The target is a response regulatory domain-containing protein from Bacteria, with this sequence: MHRILIVSEEEFLCDVIRLSLAGMRADVRCAPGVAAMERLSRRMLFDLVIVVGTSLFFSGRDVVRILRPPGLRKPLVYVVAWQQAEQSVLSLLECGVDQYLTFPVSLQRLRMKVANDLNRQL
The binder is a 65-residue minibinder, and its starting sequence is: DKSFIYAAIILQLDDDLIEALIDYTSKKLKKVEDSDDDSDSARRKRRLLIFLLRVLLFLSRERNA

This is the structural model for those sequences.
């Protein structure tokens, strides 16, 4: 059973993604922000963290460093956010973000990406 | 605009998720309406929840017709 954390300051978006992942063989939790994300990640090892962001500049670099210290390969980190400049997206990928998705996003496609990536991790 | 993006997300959802969100959004709206919080942010949250619920209910009727 995999552990998935969804991080979003927008409760509705966290709930949409959490509900779209329902029925997967995964324990899905929500954190309302980076502070809660950090507290939870100290207590539990997650296989995947999905960060739902309204701005990539304040969250992406720090989020990856908090979640995946040097030498670790877990968790995988997805970012789901508004459309951003190509340079900003490339910067996130260079920081170690594994997937970047823009709204509007097909939640069925997101669900399939999650299943595929978690299977490959095994 | 958040409302447009939320509507675009809702349009991608399957019927089971639409029904789950109707129940969830209705419960959240009831909590906001029962609250004593009369701030601008509470009023904005109420308006957003009403908008989301209307979109969700419209899609439920269209897909079940």
């Amino acid at each position: 059973m995999h552990r998935i954390l969804i991080v979003s300051e927008e409760e509705f978006l966290c709930d949409v993604i959490r509900l779209s992942l329902a029925g997967m063989r995964a324990d899905v939790r929500c954190a309302p922000g980076v502070a809660a994300m950090e507290r939870l990640s100290r207590r539990m090892l997650f296989d995947l963290v999905i960060v739902v962001g309204t701005s990539l500049f304040f969250s992406g670099r720090d989020v990856v460093r908090i979640l995946r210290p040097p030498g670790l390969r877990k968790p995988l980190v997805y970012v789901v956010a508004w459309q951003q400049a190509e340079q900003s997206v490339l910067s996130l990928l260079e920081c170690g973000v594994d997937q970047y998705l823009t709204f509007p996003v097909s939640l069925q496609r997101l669900r399939m990406k999650v299943a595929n990536d978690l299977n490959r991790q095994l | 605009d958040k409302s447009f993006i939320y509507a675009a997300i809702i349009l991608q959802l399957d019927d089971d998720l639409i029904e789950a969100l109707i129940d969830y959004t209705s419960k959240k709206l009831k909590k906001v309406e029962d609250s004593d919080d009369d701030s601008d942010s509470a009023r904005r949250k109420r308006r957003l929840l009403i908008f989301l619920l209307r979109v969700l209910l419209f899609l439920s009727r269209e897909r079940n017709a």

Every structure and every outcome below is computed: designs are compared by scoring the interfaces of predicted complexes, and no binding has been measured.

The first step is Leu17Phe, and predicted affinity decreases against the starting design, which remains the running best. Leu17 sits on the binder's second helix, where it packs against the target's Leu19, Ser20 and Leu107. With phenylalanine there, the model no longer settles on a convincing placement for the complex. Both side chains are greasy, so the likely problem is size: the larger ring may not fit where leucine does.

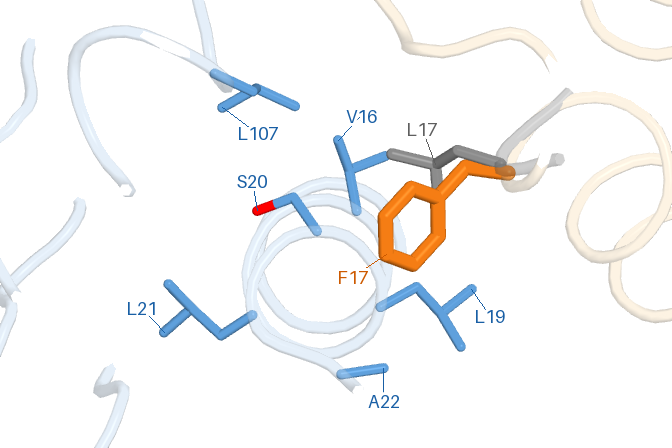
Leu17Phe, with the old side chain in gray, the new one in orange and target residues including Leu19, Ser20 and Leu107 in blue. Throughout, dashed lines are the polar contacts of just the one model drawn; the text goes by what most predictions agree on, which may be fewer bonds.

The next step combines Ala20Arg + Lys28Arg + Leu52Val. Predicted affinity decreases, and the running best is unchanged. In that design, Ala20 on helix 2 only grazes the target's Leu19, Lys28 on the same helix forms a salt bridge with the target's Glu11, and Leu52 on helix 3 packs against the target's Phe12. The triple variant loses a reliable predicted pose, so none of the new contacts can be read. Lys28Arg keeps the positive charge, whereas Ala20Arg adds charge and bulk and Leu52Val trims a greasy side chain. Any of these could matter, and the step cannot separate them.

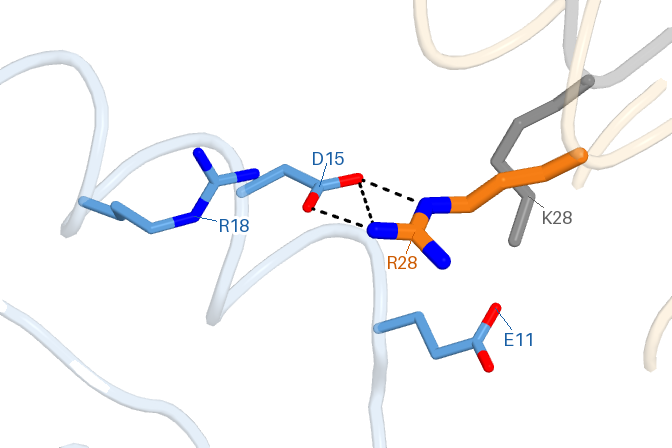
Lys28Arg, shown with the target's Glu11, Asp15 and Arg18.

Leu52Phe comes next, on its own, and predicted affinity decreases again, leaving the running best in place. This is the helix 3 position that leans on the target's Phe12. An aromatic side chain facing another aromatic sounds promising, yet the model finds no dependable arrangement for the complex. A plausible reading is that phenylalanine is too bulky for the space leucine occupies.

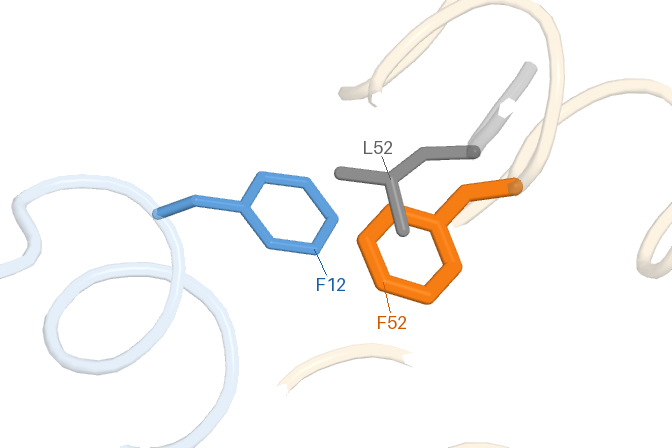
Leu52Phe, shown with the target's Phe12.

Asp14Pro moves to the loop between the binder's first two helices. Predicted affinity decreases, so this substitution is not carried forward. Asp14 has no lasting contact with the target, which means there is no direct interaction to lose, but the predicted complex still becomes uncertain. Proline is unusually rigid, and it may disturb how the loop holds the two helices that do touch the target.

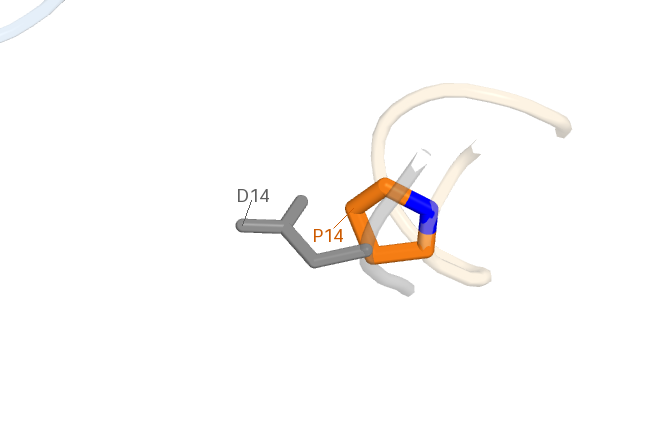
Asp14Pro, in the loop between helices 1 and 2, with no target residue close enough to be drawn.

In the following step, Gln12His + Thr25Tyr + Lys45Arg are made together, and predicted affinity increases sharply. All three substitutions enter the running best. On helix 1, Gln12 merely brushes the target's Val105, while His12 packs against the target's Pro104. On helix 2, Thr25 has no steady partner, while Tyr25 packs against the target's Phe12 and Asp15 and hydrogen-bonds to Asp15. On helix 3, Lys45 comes only lightly near the target's Glu11, while Arg45 forms a salt bridge with it. The unchanged Ile9 also gains packing against the target's Phe12 and Trp82. The gain probably reflects this broader mix of greasy, polar and charged contacts, but the step does not say which substitution matters most.

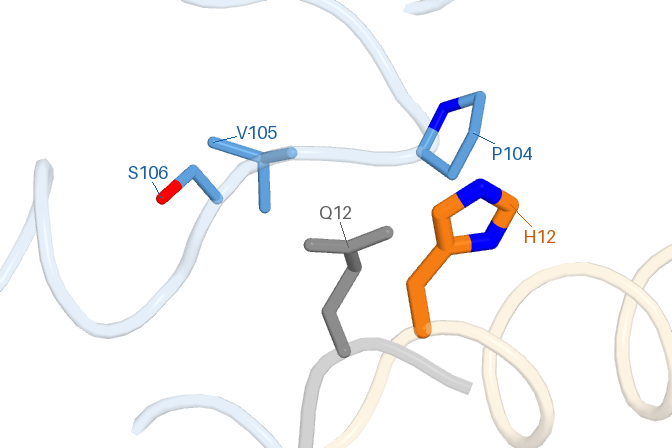
Gln12His, shown with the target's Pro104, Val105 and Ser106.

Ile5Met is tried next, near the start of helix 1. Predicted affinity increases, and methionine joins the running best. Ile5 packs against the target's Trp82; Met5 keeps that contact and adds one with the target's Glu10. Methionine is longer and more flexible than isoleucine while still being greasy, which may help it cover both residues.

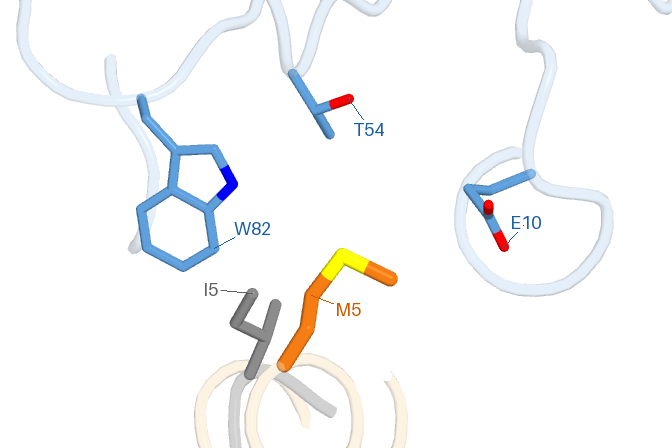
Ile5Met, shown with the target's Glu10, Thr54 and Trp82.

His12Ile returns to a position changed earlier. Predicted affinity decreases, and His12 stays in the running best. The contacts alone would not suggest this: Ile12 still packs against the target's Pro104 and adds the target's Leu107, while the binder's Leu13 picks up packing against the target's Val16. More greasy contact does not bring a better result here. Isoleucine does give up histidine's polar, aromatic ring, but whether that is the cause remains open.

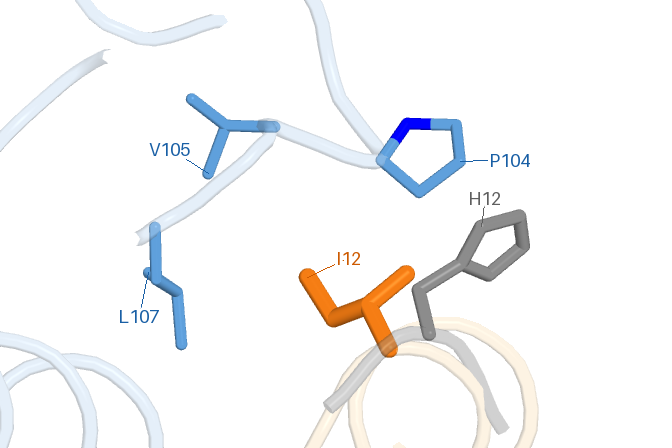
His12Ile, shown with the target's Pro104, Val105 and Leu107.

His12Trp tests a larger aromatic side chain at the same place. Predicted affinity is essentially unchanged, and the running best keeps histidine. Trp12 packs against the target's Pro104, as His12 does, and also against Val105, and its backbone hydrogen-bonds to the target's Gln108. Since tryptophan holds level where isoleucine falls behind, an aromatic ring may be what suits this spot beside a proline, though two variants are thin evidence.

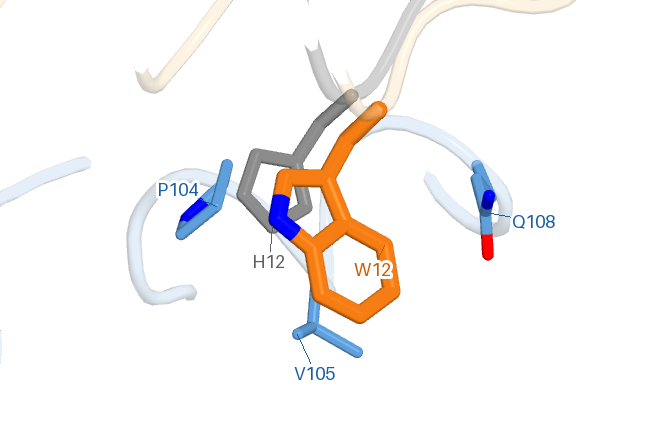
His12Trp, shown with the target's Pro104, Val105 and Gln108.

Leu21Gln places a polar side chain on helix 2. Predicted affinity decreases sharply, and the running best does not change. Leu21 packs against the target's Val16 and Leu19, two greasy residues. With glutamine in its place, the model has no trustworthy pose to offer. The probable reason is polarity: glutamine's amide is a poor match for greasy neighbors that give it nothing obvious to bond with.

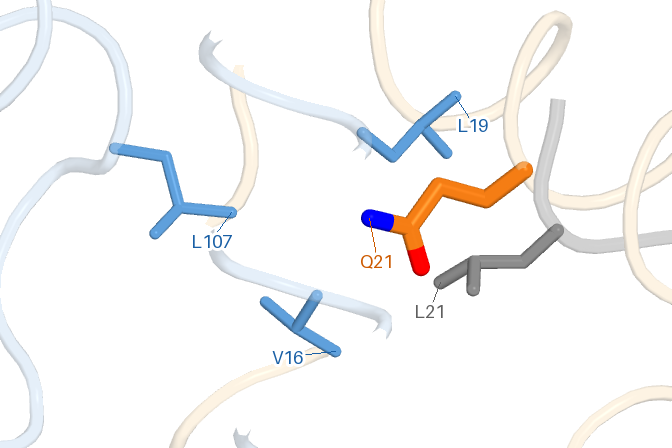
Leu21Gln, shown with the target's Val16, Leu19 and Leu107.

Tyr25Leu examines one of the residues that arrived in the earlier triple change. Predicted affinity decreases, so Tyr25 stays. In the running best, Tyr25 packs against the target's Phe12 and Asp15 and hydrogen-bonds to Asp15. Leu25 only skims both residues and cannot make a side-chain hydrogen bond, and the binder's Ile9 loses its packing against the target's Phe12. The loss of tyrosine's polar hydroxyl probably contributes, although the ring disappears at the same time.

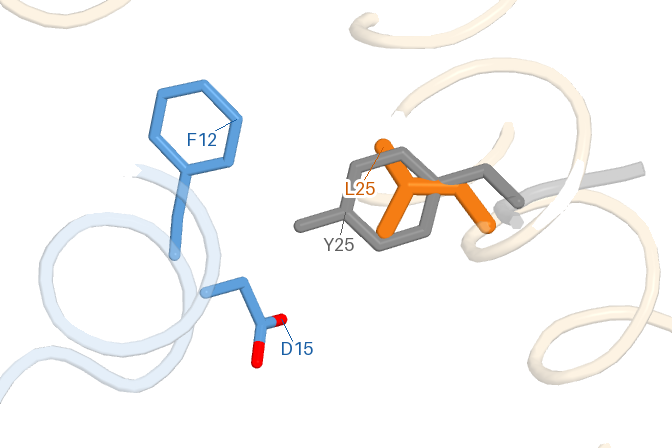
Tyr25Leu, shown with the target's Phe12 and Asp15.

Ile9Phe enlarges a greasy residue in the middle of helix 1. Predicted affinity decreases sharply, and the running best keeps isoleucine. Ile9 packs against three aromatic target residues: Phe12, Trp82 and Phe103. Phe9 keeps only Phe103 from that set and picks up the target's Leu13. The substitution preserves greasiness but not the fit, so added bulk is the likeliest culprit.

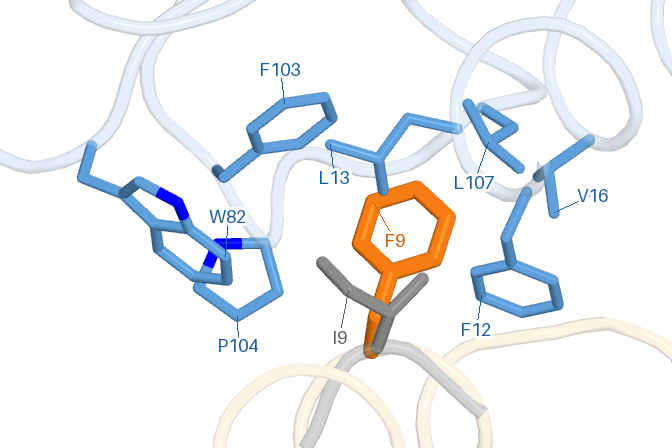
Ile9Phe, shown with target residues including Phe12, Leu13, Trp82 and Phe103.

Asp1Ser alters the very first residue of the binder, in the loop ahead of helix 1. Predicted affinity increases, and Ser1 becomes part of the running best. Neither aspartate nor serine makes a steady contact with the target, so the contacts do not account for the gain. One tentative idea is charge: the substitution removes a negative charge beside the binder's Lys2, which pairs with the target's negatively charged Glu10.

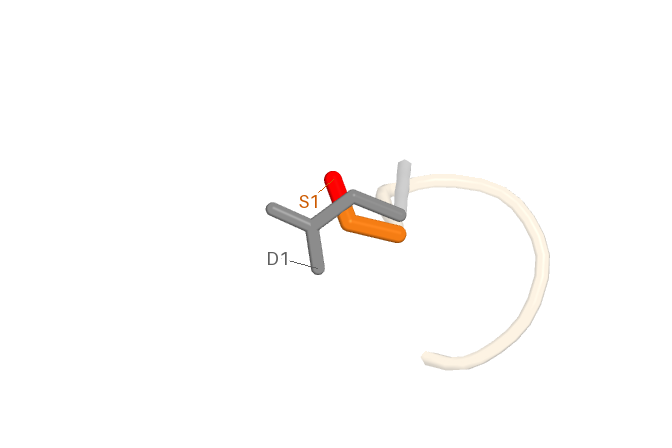
Asp1Ser, at the start of the binder, with no target residue close enough to be drawn.

Tyr6Asn + Ala8Leu + Leu13Tyr reworks helix 1 and the loop after it. Predicted affinity decreases sharply, and none of the three is kept. Tyr6 hydrogen-bonds to the target's Glu10 and packs against the target's Phe12; Asn6 instead packs against the target's Trp82 and Phe103. Ala8 lightly touches the target's Pro104, whereas Leu8 packs against Phe12. Leu13 has faint contact with the target's Val16 and Leu107, and Tyr13 has no steady contact. The binder as a whole shifts on the target. Ser3, Phe4 and Ala7 gain contacts, but the Lys2 salt bridge with Glu10, the Met5 packing on Trp82 and the Ile9 packing on Phe12 all vanish. Losing that established set may explain the drop, with no way to assign it to one substitution.

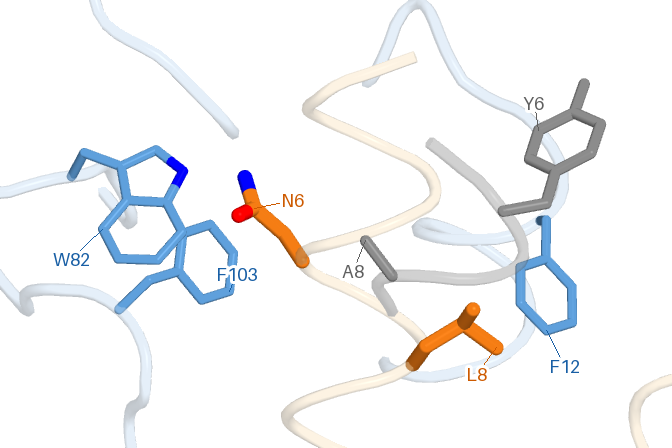
Tyr6Asn and Ala8Leu, with the old binder laid onto the new pose, shown with the target's Phe12, Trp82 and Phe103.

Tyr25Phe is a narrower test than the leucine variant, because it keeps the ring and removes only the hydroxyl. Predicted affinity decreases sharply, and the running best retains tyrosine. Phe25 still packs against the target's Phe12 and Asp15, but the hydrogen bond to Asp15 is gone. Elsewhere, the binder's Tyr24 and Lys28 take up polar contacts with Asp15 and Tyr6 packs against the target's Leu13, while Ile9 again lets go of Phe12. The hydroxyl therefore seems important. Why phenylalanine fares worse than leucine, despite better packing, is not explained by the contacts.

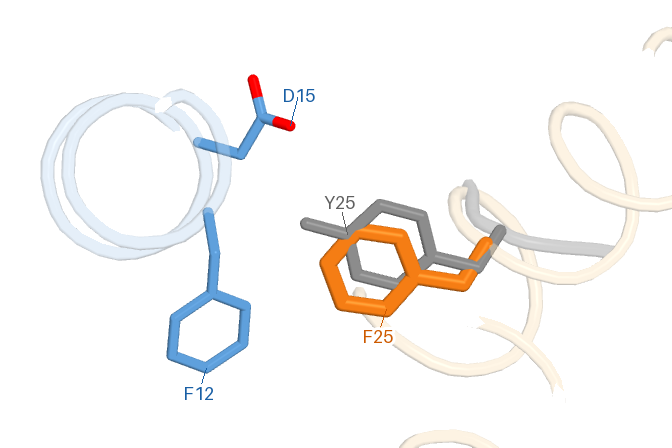
Tyr25Phe, shown with the target's Phe12 and Asp15.

Leu59Val lies on helix 3, away from the target. Predicted affinity stays about the same, and the running best keeps leucine. Neither side chain has a steady contact with the target, and one greasy residue simply replaces another slightly smaller one. The binder's Leu13 does gain packing against the target's Val16, but that brings no visible benefit.

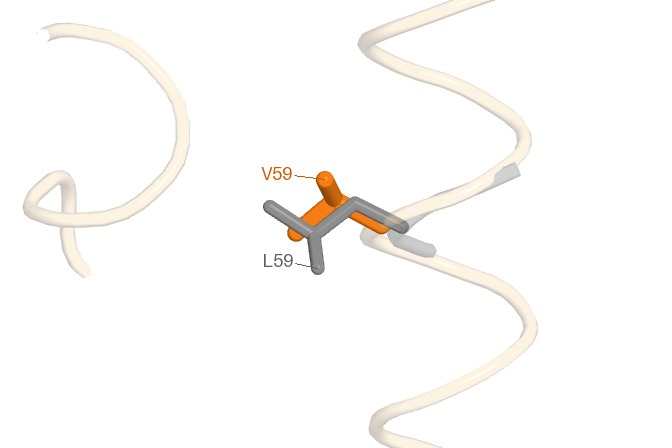
Leu59Val, on helix 3, with no target residue close enough to be drawn.

Tyr6Phe + Ala8Val + Tyr25Arg spans helices 1 and 2. Predicted affinity decreases sharply, and the running best stands. Phe6 loses the hydrogen bond to the target's Glu10 but packs against Glu10, Phe12 and Leu13. Val8 packs against the target's Trp82 and Pro104, where Ala8 only grazes Pro104. Arg25 exchanges tyrosine's hydrogen bond for a salt bridge with Asp15 and drops the packing on Phe12. The binder's Ile9 and Leu52 also lose their hold on Phe12. New contacts appear in several places, yet they do not compensate; weaker coverage of that aromatic residue is a possible reason, shared among three substitutions.

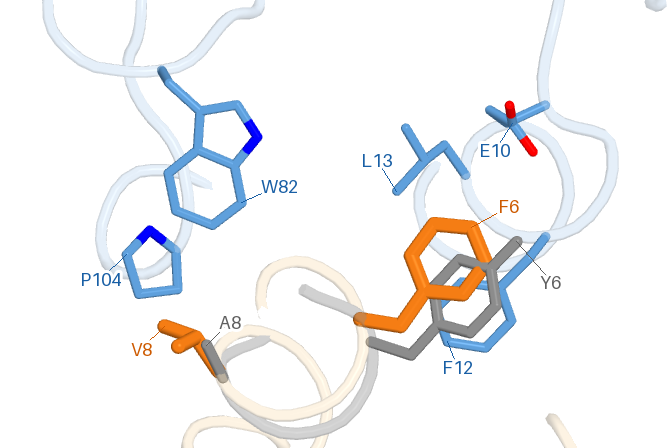
Tyr6Phe and Ala8Val, shown with target residues including Glu10, Phe12, Trp82 and Pro104.

The overall best is therefore the design that Asp1Ser completed, carrying Asp1Ser, Ile5Met, Gln12His, Thr25Tyr and Lys45Arg. Its predicted affinity is far higher than that of the starting design, and its sequence is: SKSFMYAAIILHLDDDLIEALIDYYSKKLKKVEDSDDDSDSARRRRRLLIFLLRVLLFLSRERNA

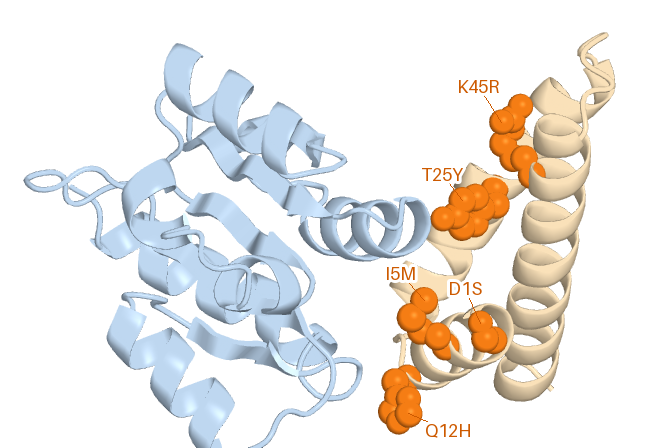
The whole final complex, with the target in pale blue, the binder in pale orange and the side chains that differ from the start as orange spheres.

What this target appears to want is a greasy center with well-placed polar contacts around it. The target's Phe12 is the hub, met by the binder's Tyr6, Ile9, Ile10, Tyr25 and Leu52. The predictions favor keeping isoleucine at 9 and leucine at 17 and 52, since phenylalanine does worse at each. They also favor leucine over polar glutamine at 21, beside the target's Val16 and Leu19. At position 5, flexible, greasy methionine is preferred to isoleucine.

Position 25 gives the clearest polar lesson. Tyrosine both packs and hydrogen-bonds to Asp15, and neither leucine nor phenylalanine replaces it; arginine also appears in a losing combination, but was never tested alone. At position 12, histidine and tryptophan are level, while isoleucine trails. The target's acidic Glu10 and Glu11 suit positive partners such as Lys2 and Lys28, though neither lysine was tested alone, and the benefit of Arg45 was never separated from its companions.

The predictions advise against extra bulk in the tight greasy spots, polar groups facing greasy ones, and proline in the loop at 14. Changes at 6, 8 and 13 came only in losing groups, so the case for leaving them alone is weaker. Finally, a longer list of contacts is no guarantee: several variants gain some and still fall behind.